Side-chain replacements in a minibinder against azurin

The starting design was an 81-residue helical minibinder, modelled with its second and third helices lying against a largely loop-built surface of azurin from the Bacteroidota/Chlorobiota group. All structures and changes in binding described here came from computation, and none was measured at the bench.

Target sequence: MKHIKSRSILGMLALSLLFIVSCGNDKNATTNENIPTVDELESLSKQDTIRVTLNSNDKMQFDKSEITVFEGQTVILTLHHTGTMTLSAMGHNFVLLTKGTAISDFTKQALKAKDNAYIPTDEKNVIAYTGLIGGGESVSVTFKAPEKGIYDFLCSFPGHYSIMKGKFNVN

Starting binder: QELLKFKNKKELIKYVKKMIKKVKNDKFRDHPAMKKMLKRLKDFLDELEEADEEDLEIFTLHAQIFRSMYNFIQAKLKAQQ

The two are predicted to dock like this:
Amino acid sequence: MKHIKSRSILGMLALSLLFIVSCGNDKNATTNENIPTVDELESLSKQDTIRVTLNSNDKMQFDKSEITVFEGQTVILTLHHTGTMTLSAMGHNFVLLTKGTAISDFTKQALKAKDNAYIPTDEKNVIAYTGLIGGGESVSVTFKAPEKGIYDFLCSFPGHYSIMKGKFNVN
Amino acid sequence: QELLKFKNKKELIKYVKKMIKKVKNDKFRDHPAMKKMLKRLKDFLDELEEADEEDLEIFTLHAQIFRSMYNFIQAKLKAQQ
Repeated sequence: MKHIKSRSILGMLALSLLFIVSCGNDKNATTNENIPTVDELESLSKQDTIRVTLNSNDKMQFDKSEITVFEGQTVILTLHHTGTMTLSAMGHNFVLLTKGTAISDFTKQALKAKDNAYIPTDEKNVIAYTGLIGGGESVSVTFKAPEKGIYDFLCSFPGHYSIMKGKFNVN
Repeated sequence: QELLKFKNKKELIKYVKKMIKKVKNDKFRDHPAMKKMLKRLKDFLDELEEADEEDLEIFTLHAQIFRSMYNFIQAKLKAQQ
């Protein structure tokens, strides 16, 4: 399941996989109202398709540092750019890396892939990615959840991974 | 508040290195938020050193964001003392 890029408005059935991590507090998220109950997690795990919303902005931030999906699911991830800056100045994408990929090595290759929207042509380390978007835009990608484990996601636009990264958990 | 401008990548790299030094010498340097800031700046510098001159404006904007983040973190930590 390599590079599936999709710009689609699929389905009104918005099931958000939801850990909303409050920006500005750097605590482990074990204490708040955004933690799903055991029953909620079980319900999400039984779905064939899980929908994930990821917001990004003009401050070079994702609104999530952690995403959780379940093995065997089809993931529909929608990235929104809530800012107003142009793609050329503050472009954002979502890039999901294979387990154990060295982020710094990947991003150096991505920097050289300007003509491919900062996705290296050697895609062996990329499970899924969106296209780049500017402020006010949205883009979706549909992909099969990889095997159980913890994966890194990031924005590959030049300079952004230093802040725009997180963990993608497949339970 | 003032926009950063640099003549070339070398001058931007010099500025980012100064920011790293400032963070390393900050009185809150051992606080988790400042340690996180330092790691982010080092990752940014590492990528910037690989960048082409044509990316100067993009990386300059990123440096402005780091300056704003540093000022915000420092002010927040001061207020919590």

The binder's helix 2 ran along the target's G159 to I163, with E47 hydrogen-bonded to the backbone of G159. Helix 3 covered the target's M60, M85, M90, F157 and P158. Around the edge, binder aspartates and glutamates paired with the target's K108, K114 and K165. Each candidate was built on and compared with the reference, meaning the best design up to that point. Replacements always refer to the binder.

The first candidate, I58Y + F59W in helix 3, ranked far lower than the start. Y58 kept isoleucine's contact with the target's F157 and added packing and a backbone hydrogen bond at P158, while W59 covered the target's L111, P158 and G159 as phenylalanine had. Elsewhere, binder F66 reached target M60, and binder E54 lost its salt bridge to K114. Two enlarged neighbours may have been hard to accommodate, though the contacts did not establish that.

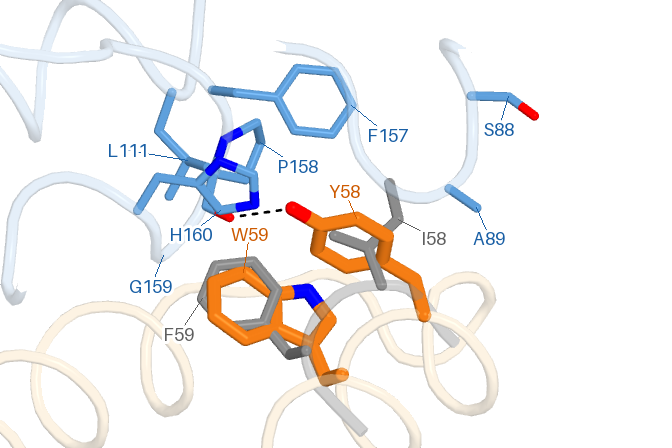
I58Y + F59W near the target's L111, F157 and P158, with old side chains in gray, new ones in orange and target residues in blue. These views use one predicted model apiece and draw its polar contacts as dashes; the text follows the consensus of the predictions, so the two can differ.

F44L + M69L was predicted to bind worse. In helix 2, F44 had rested on the target's G159, which leucine only grazed, along with S162. In helix 3, L69 lost methionine's contact with the target's I163. Both replacements shortened the side chain's reach, so lost packing was a plausible cause.

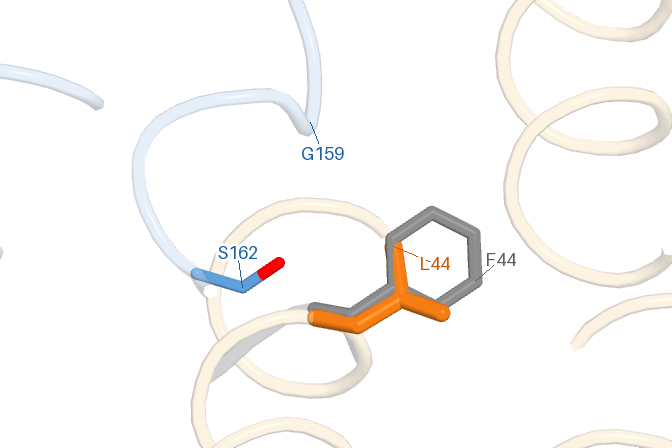
F44L beside the target's G159 and S162.

With D55I + I65L, the ranking hardly moved. The loop residue D55 gave up its salt bridge to the target's K114 for an isoleucine that just brushed L111 and P158. In helix 3, L65 sat on the target's M60 as isoleucine had. That salt bridge appeared dispensable, and the start remained the reference.

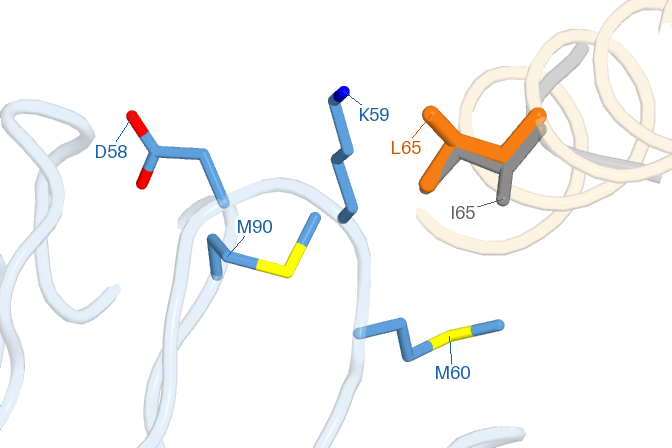
I65L with the target's D58, K59, M60 and M90.

E50D + A51F underperformed in silico. At the end of helix 2, D50 still lay against the target's K108 and now formed a salt bridge with it. In the adjoining loop, F51 made no more than alanine's glancing contact with target L111. The ring gained little for its bulk, but the contacts gave no clear reason for the decline.

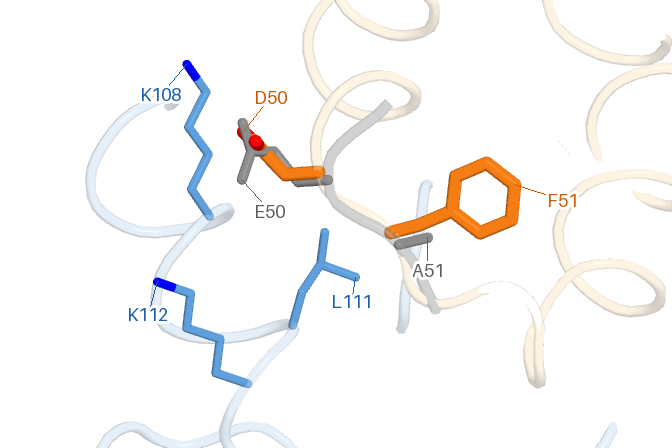
E50D + A51F near the target's K108, L111 and K112.

R40Q + D43L, both in helix 2, ranked higher and became the reference. Q40 lay against the target's S162 and I163 as arginine had, and L43 retained aspartate's packing on Y161 and S162. The salt bridge from position 43 to target K165 disappeared, but so did the close approach of binder K39 to that same lysine. Less positive charge near K165 might have helped, although neither replacement could be credited alone.

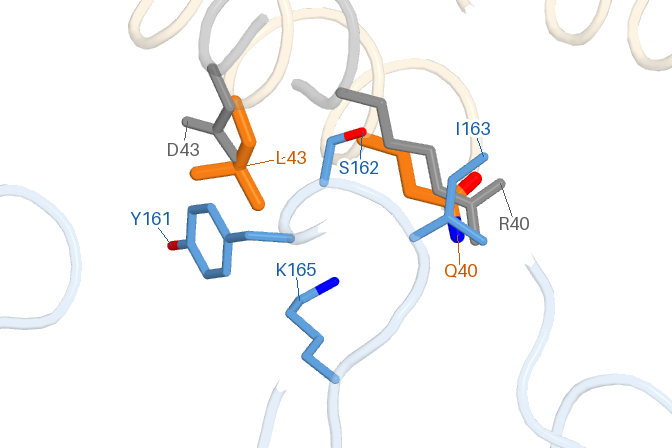
R40Q + D43L facing the target's Y161, S162, I163 and K165.

The next candidate, H62A + F66H in helix 3, was expected to be a much stronger binder. H62 had pressed on the target's M60, G159 and H160, whereas alanine touched only M60. H66 preserved phenylalanine's packing on target I163 and added a hydrogen bond to S162, and binder E47 gained contact with L111. Perhaps the smaller residue let the helix settle while the new histidine supplied a partner for the serine hydroxyl. The pair was carried forward, giving a reference with R40Q + D43L + H62A + F66H.

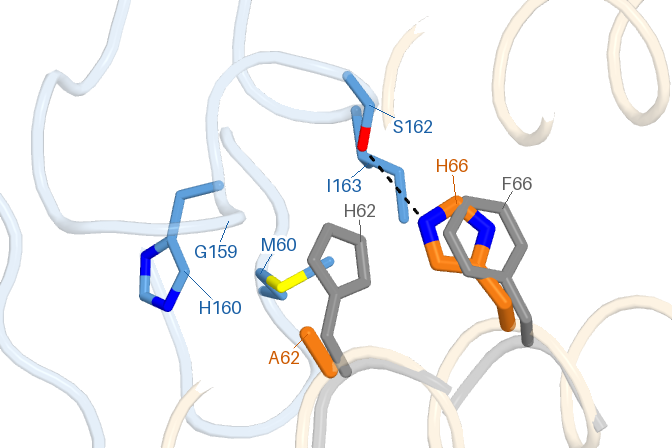
H62A + F66H against the target's M60, G159, H160, S162 and I163.

Q40L + E50R, in helix 2, was predicted to bind far worse. In the reference, Q40 only skimmed the target's S162 and I163, and E50 lay against K108. The candidate had no reliable docked arrangement, so its contacts could not be read. Arginine facing a lysine could have been repulsive, but the leucine was also a suspect.

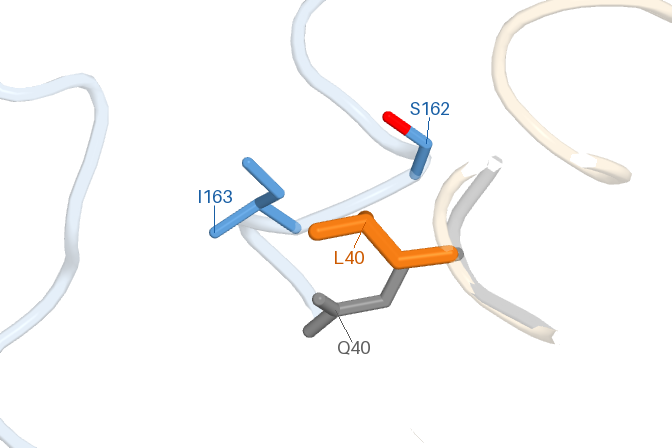
Q40L, overlaid on the earlier design's pose, near the target's S162 and I163.

F44V + D46R also fell far lower in the ranking. These helix 2 positions had provided packing on the target's G159 and a salt bridge to K108, and the candidate could not be placed with confidence. Valine has less reach than phenylalanine, and arginine would turn an attraction into a repulsion, so either could have contributed.

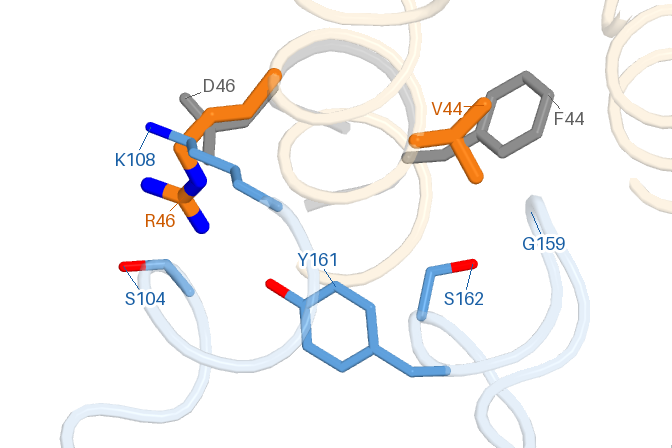
F44V + D46R, superimposed on the earlier design's pose, with the target's K108, G159 and Y161.

Q40S + L43S performed about the same in silico and was not kept. S40 replaced a faint contact with a hydrogen bond to the backbone of target S162, and S43 still lay on Y161 and S162. Binder A62 gained packing on the target's G159 while E47 lost it. Position 43 apparently did not need a hydrophobic side chain.

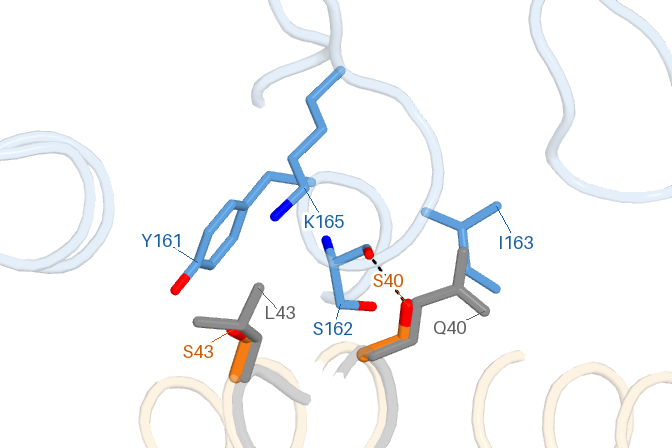
Q40S + L43S alongside the target's Y161, S162, I163 and K165.

E47W + A62S was expected to be a much weaker binder. Glutamate had packed on the target's L111, G159 and Y161. Tryptophan spread further, onto T107, S156, P158 and H160, but its backbone hydrogen bond went to T107 instead of G159. S62 stayed on target M60 and took up a hydrogen bond to G159. Meanwhile, binder L61 lost the target's M85 and I65 lost K59, suggesting that the added bulk disturbed the seating of helix 3.

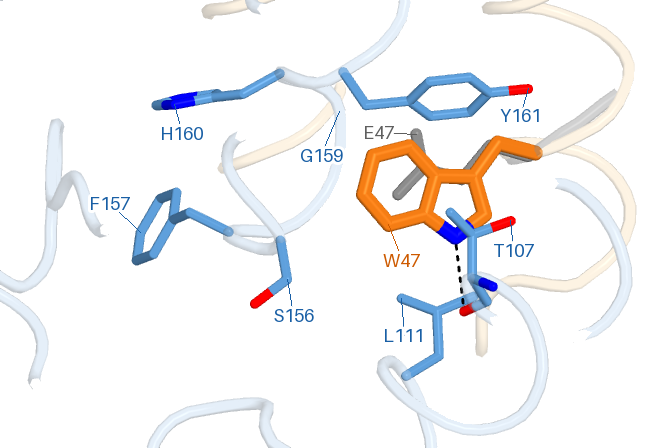
E47W among the target's T107, L111, S156, G159 and Y161.

For L61Y + K76L, both in helix 3, predicted binding was essentially unchanged, and the reference stayed. The pose shifted, yet tyrosine lay on the target's M85 and M90 as leucine had, and those flexible methionines may have made room for it. Position 76 had no lasting target contact with either side chain.

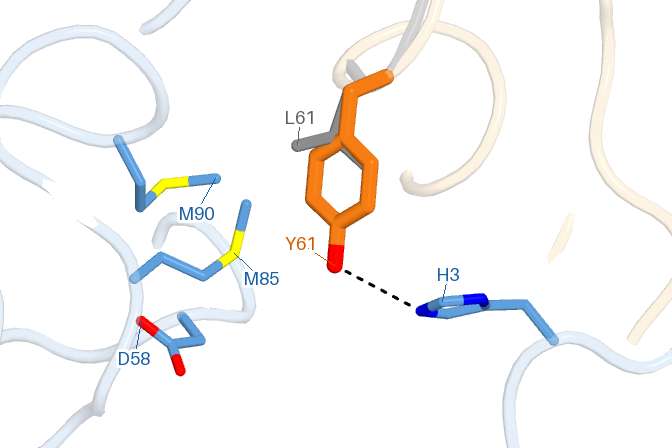
L61Y near the target's D58, M85 and M90, with the old binder overlaid on the new pose.

Q40V + D46H underperformed badly in silico. It altered the light contact with the target's S162 and I163 and removed the acid paired with K108, and no trustworthy pose emerged. Both replacements of D46 had now accompanied large drops, as had both hydrophobic replacements of Q40. Loss of the acid and a poor fit at position 40 were each plausible, but neither was isolated.

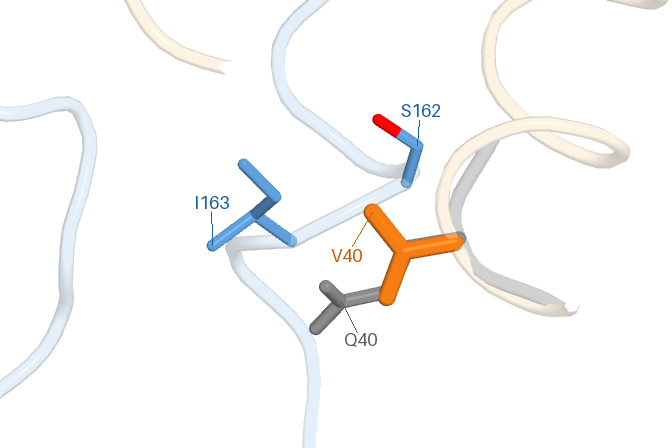
Q40V, placed on the earlier design's pose, next to the target's S162 and I163.

L43D + I65V ranked level with the reference and was set aside. D43 kept the packing on target Y161 and S162 and restored the salt bridge to K165, with binder K39 again close to that lysine. V65 held the target's M60 but lost K59, and binder E47 lost its packing on G159. The tie cast doubt on leucine, or on separating the two lysines, as the source of the earlier gain from R40Q + D43L.

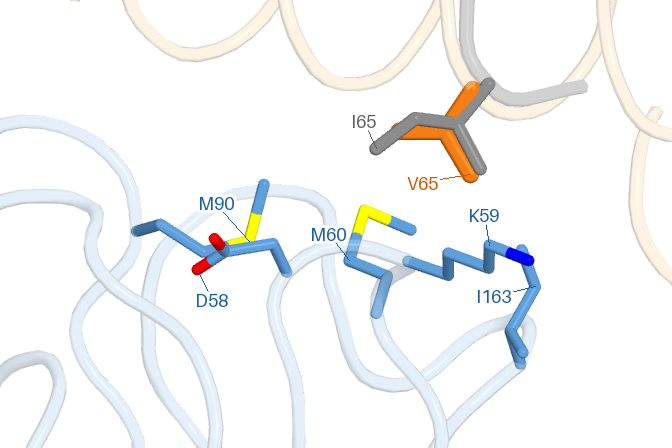
I65V with the target's K59, M60, M90 and I163.

E50H + L61I likewise left predicted binding about where it was, and was not adopted. H50 lay against the target's K108 as glutamate had, while I61 traded M85 and M90 for A89. Position 50 therefore seemed not to require a negative charge, and position 61 tolerated different hydrophobic contacts.

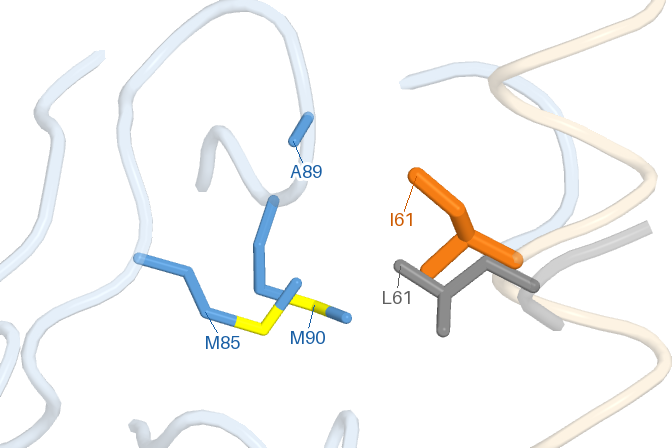
L61I near the target's M85, A89 and M90.

L43W + H66V was predicted to bind much worse, and its placement on the target was uncertain. L43 had rested on the target's Y161 and S162, and H66 had hydrogen-bonded to S162 while packing on I163. Valine's side chain cannot make that bond, and tryptophan might have been too large where aspartate, serine and leucine all fitted.

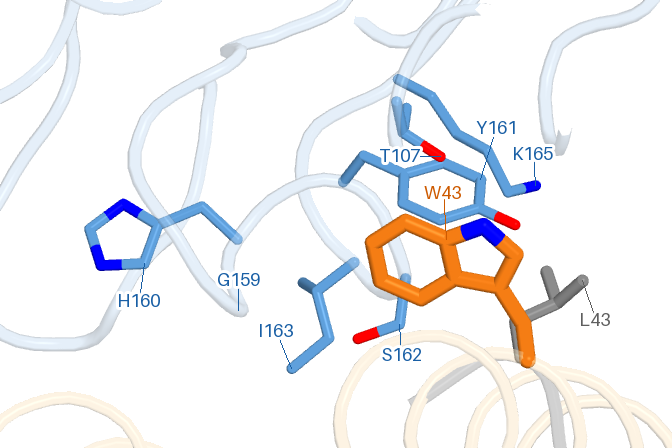
L43W, set onto the earlier design's pose, near the target's Y161, S162 and K165.

F44E + I58V came out about even with the reference in silico. E44 kept phenylalanine's contact with the target's G159 and added a hydrogen bond to S162. V58 stayed on target F157 but lost P158, and binder E47 lost its packing on G159. An aromatic ring was evidently not essential at position 44. Contact with G159 may have mattered more, since glutamate maintained it and leucine scarcely had.

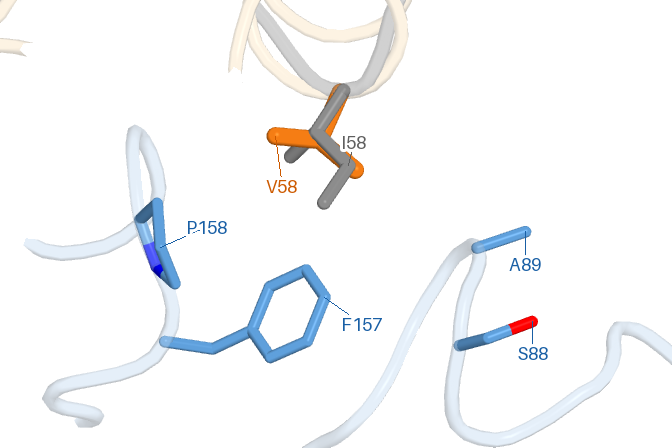
I58V beside the target's A89, F157 and P158.

The best design overall carried R40Q + D43L + H62A + F66H. It ranked far higher than the start and had a confidently predicted interface.

Final binder: QELLKFKNKKELIKYVKKMIKKVKNDKFRDHPAMKKMLKQLKLFLDELEEADEEDLEIFTLAAQIHRSMYNFIQAKLKAQQ

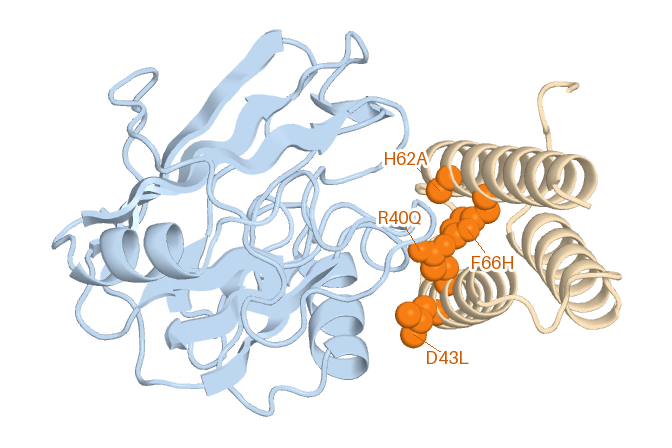
The whole final complex, with the target in pale blue, the binder in pale orange and side chains that differ from the start as orange spheres.

The predictions favored a close fit around the target's F157 to I163. The largest gain came from pairing a small alanine at binder position 62, over target M60, with a histidine at 66 that hydrogen-bonded to S162 and packed on I163. The best design also had E47 bonded to the target's G159 backbone, a side chain at 44 that reached G159, and an acid at 46 facing K108. Hydrophobic packing came from binder I58 and F59 around target F157, P158 and L111, from L61 and I65 on the methionines, and from M69 on I163.

There was latitude at binder positions 55, 61 and 65, and for small to medium residues at 43, while 40 fared best when polar. The predictions argued against tryptophan at 43, 47 or 59, tyrosine at 58, valine at 66, and arginine facing the target's K108, although each was tested only alongside another replacement. Extra contacts alone did not reliably improve predicted binding.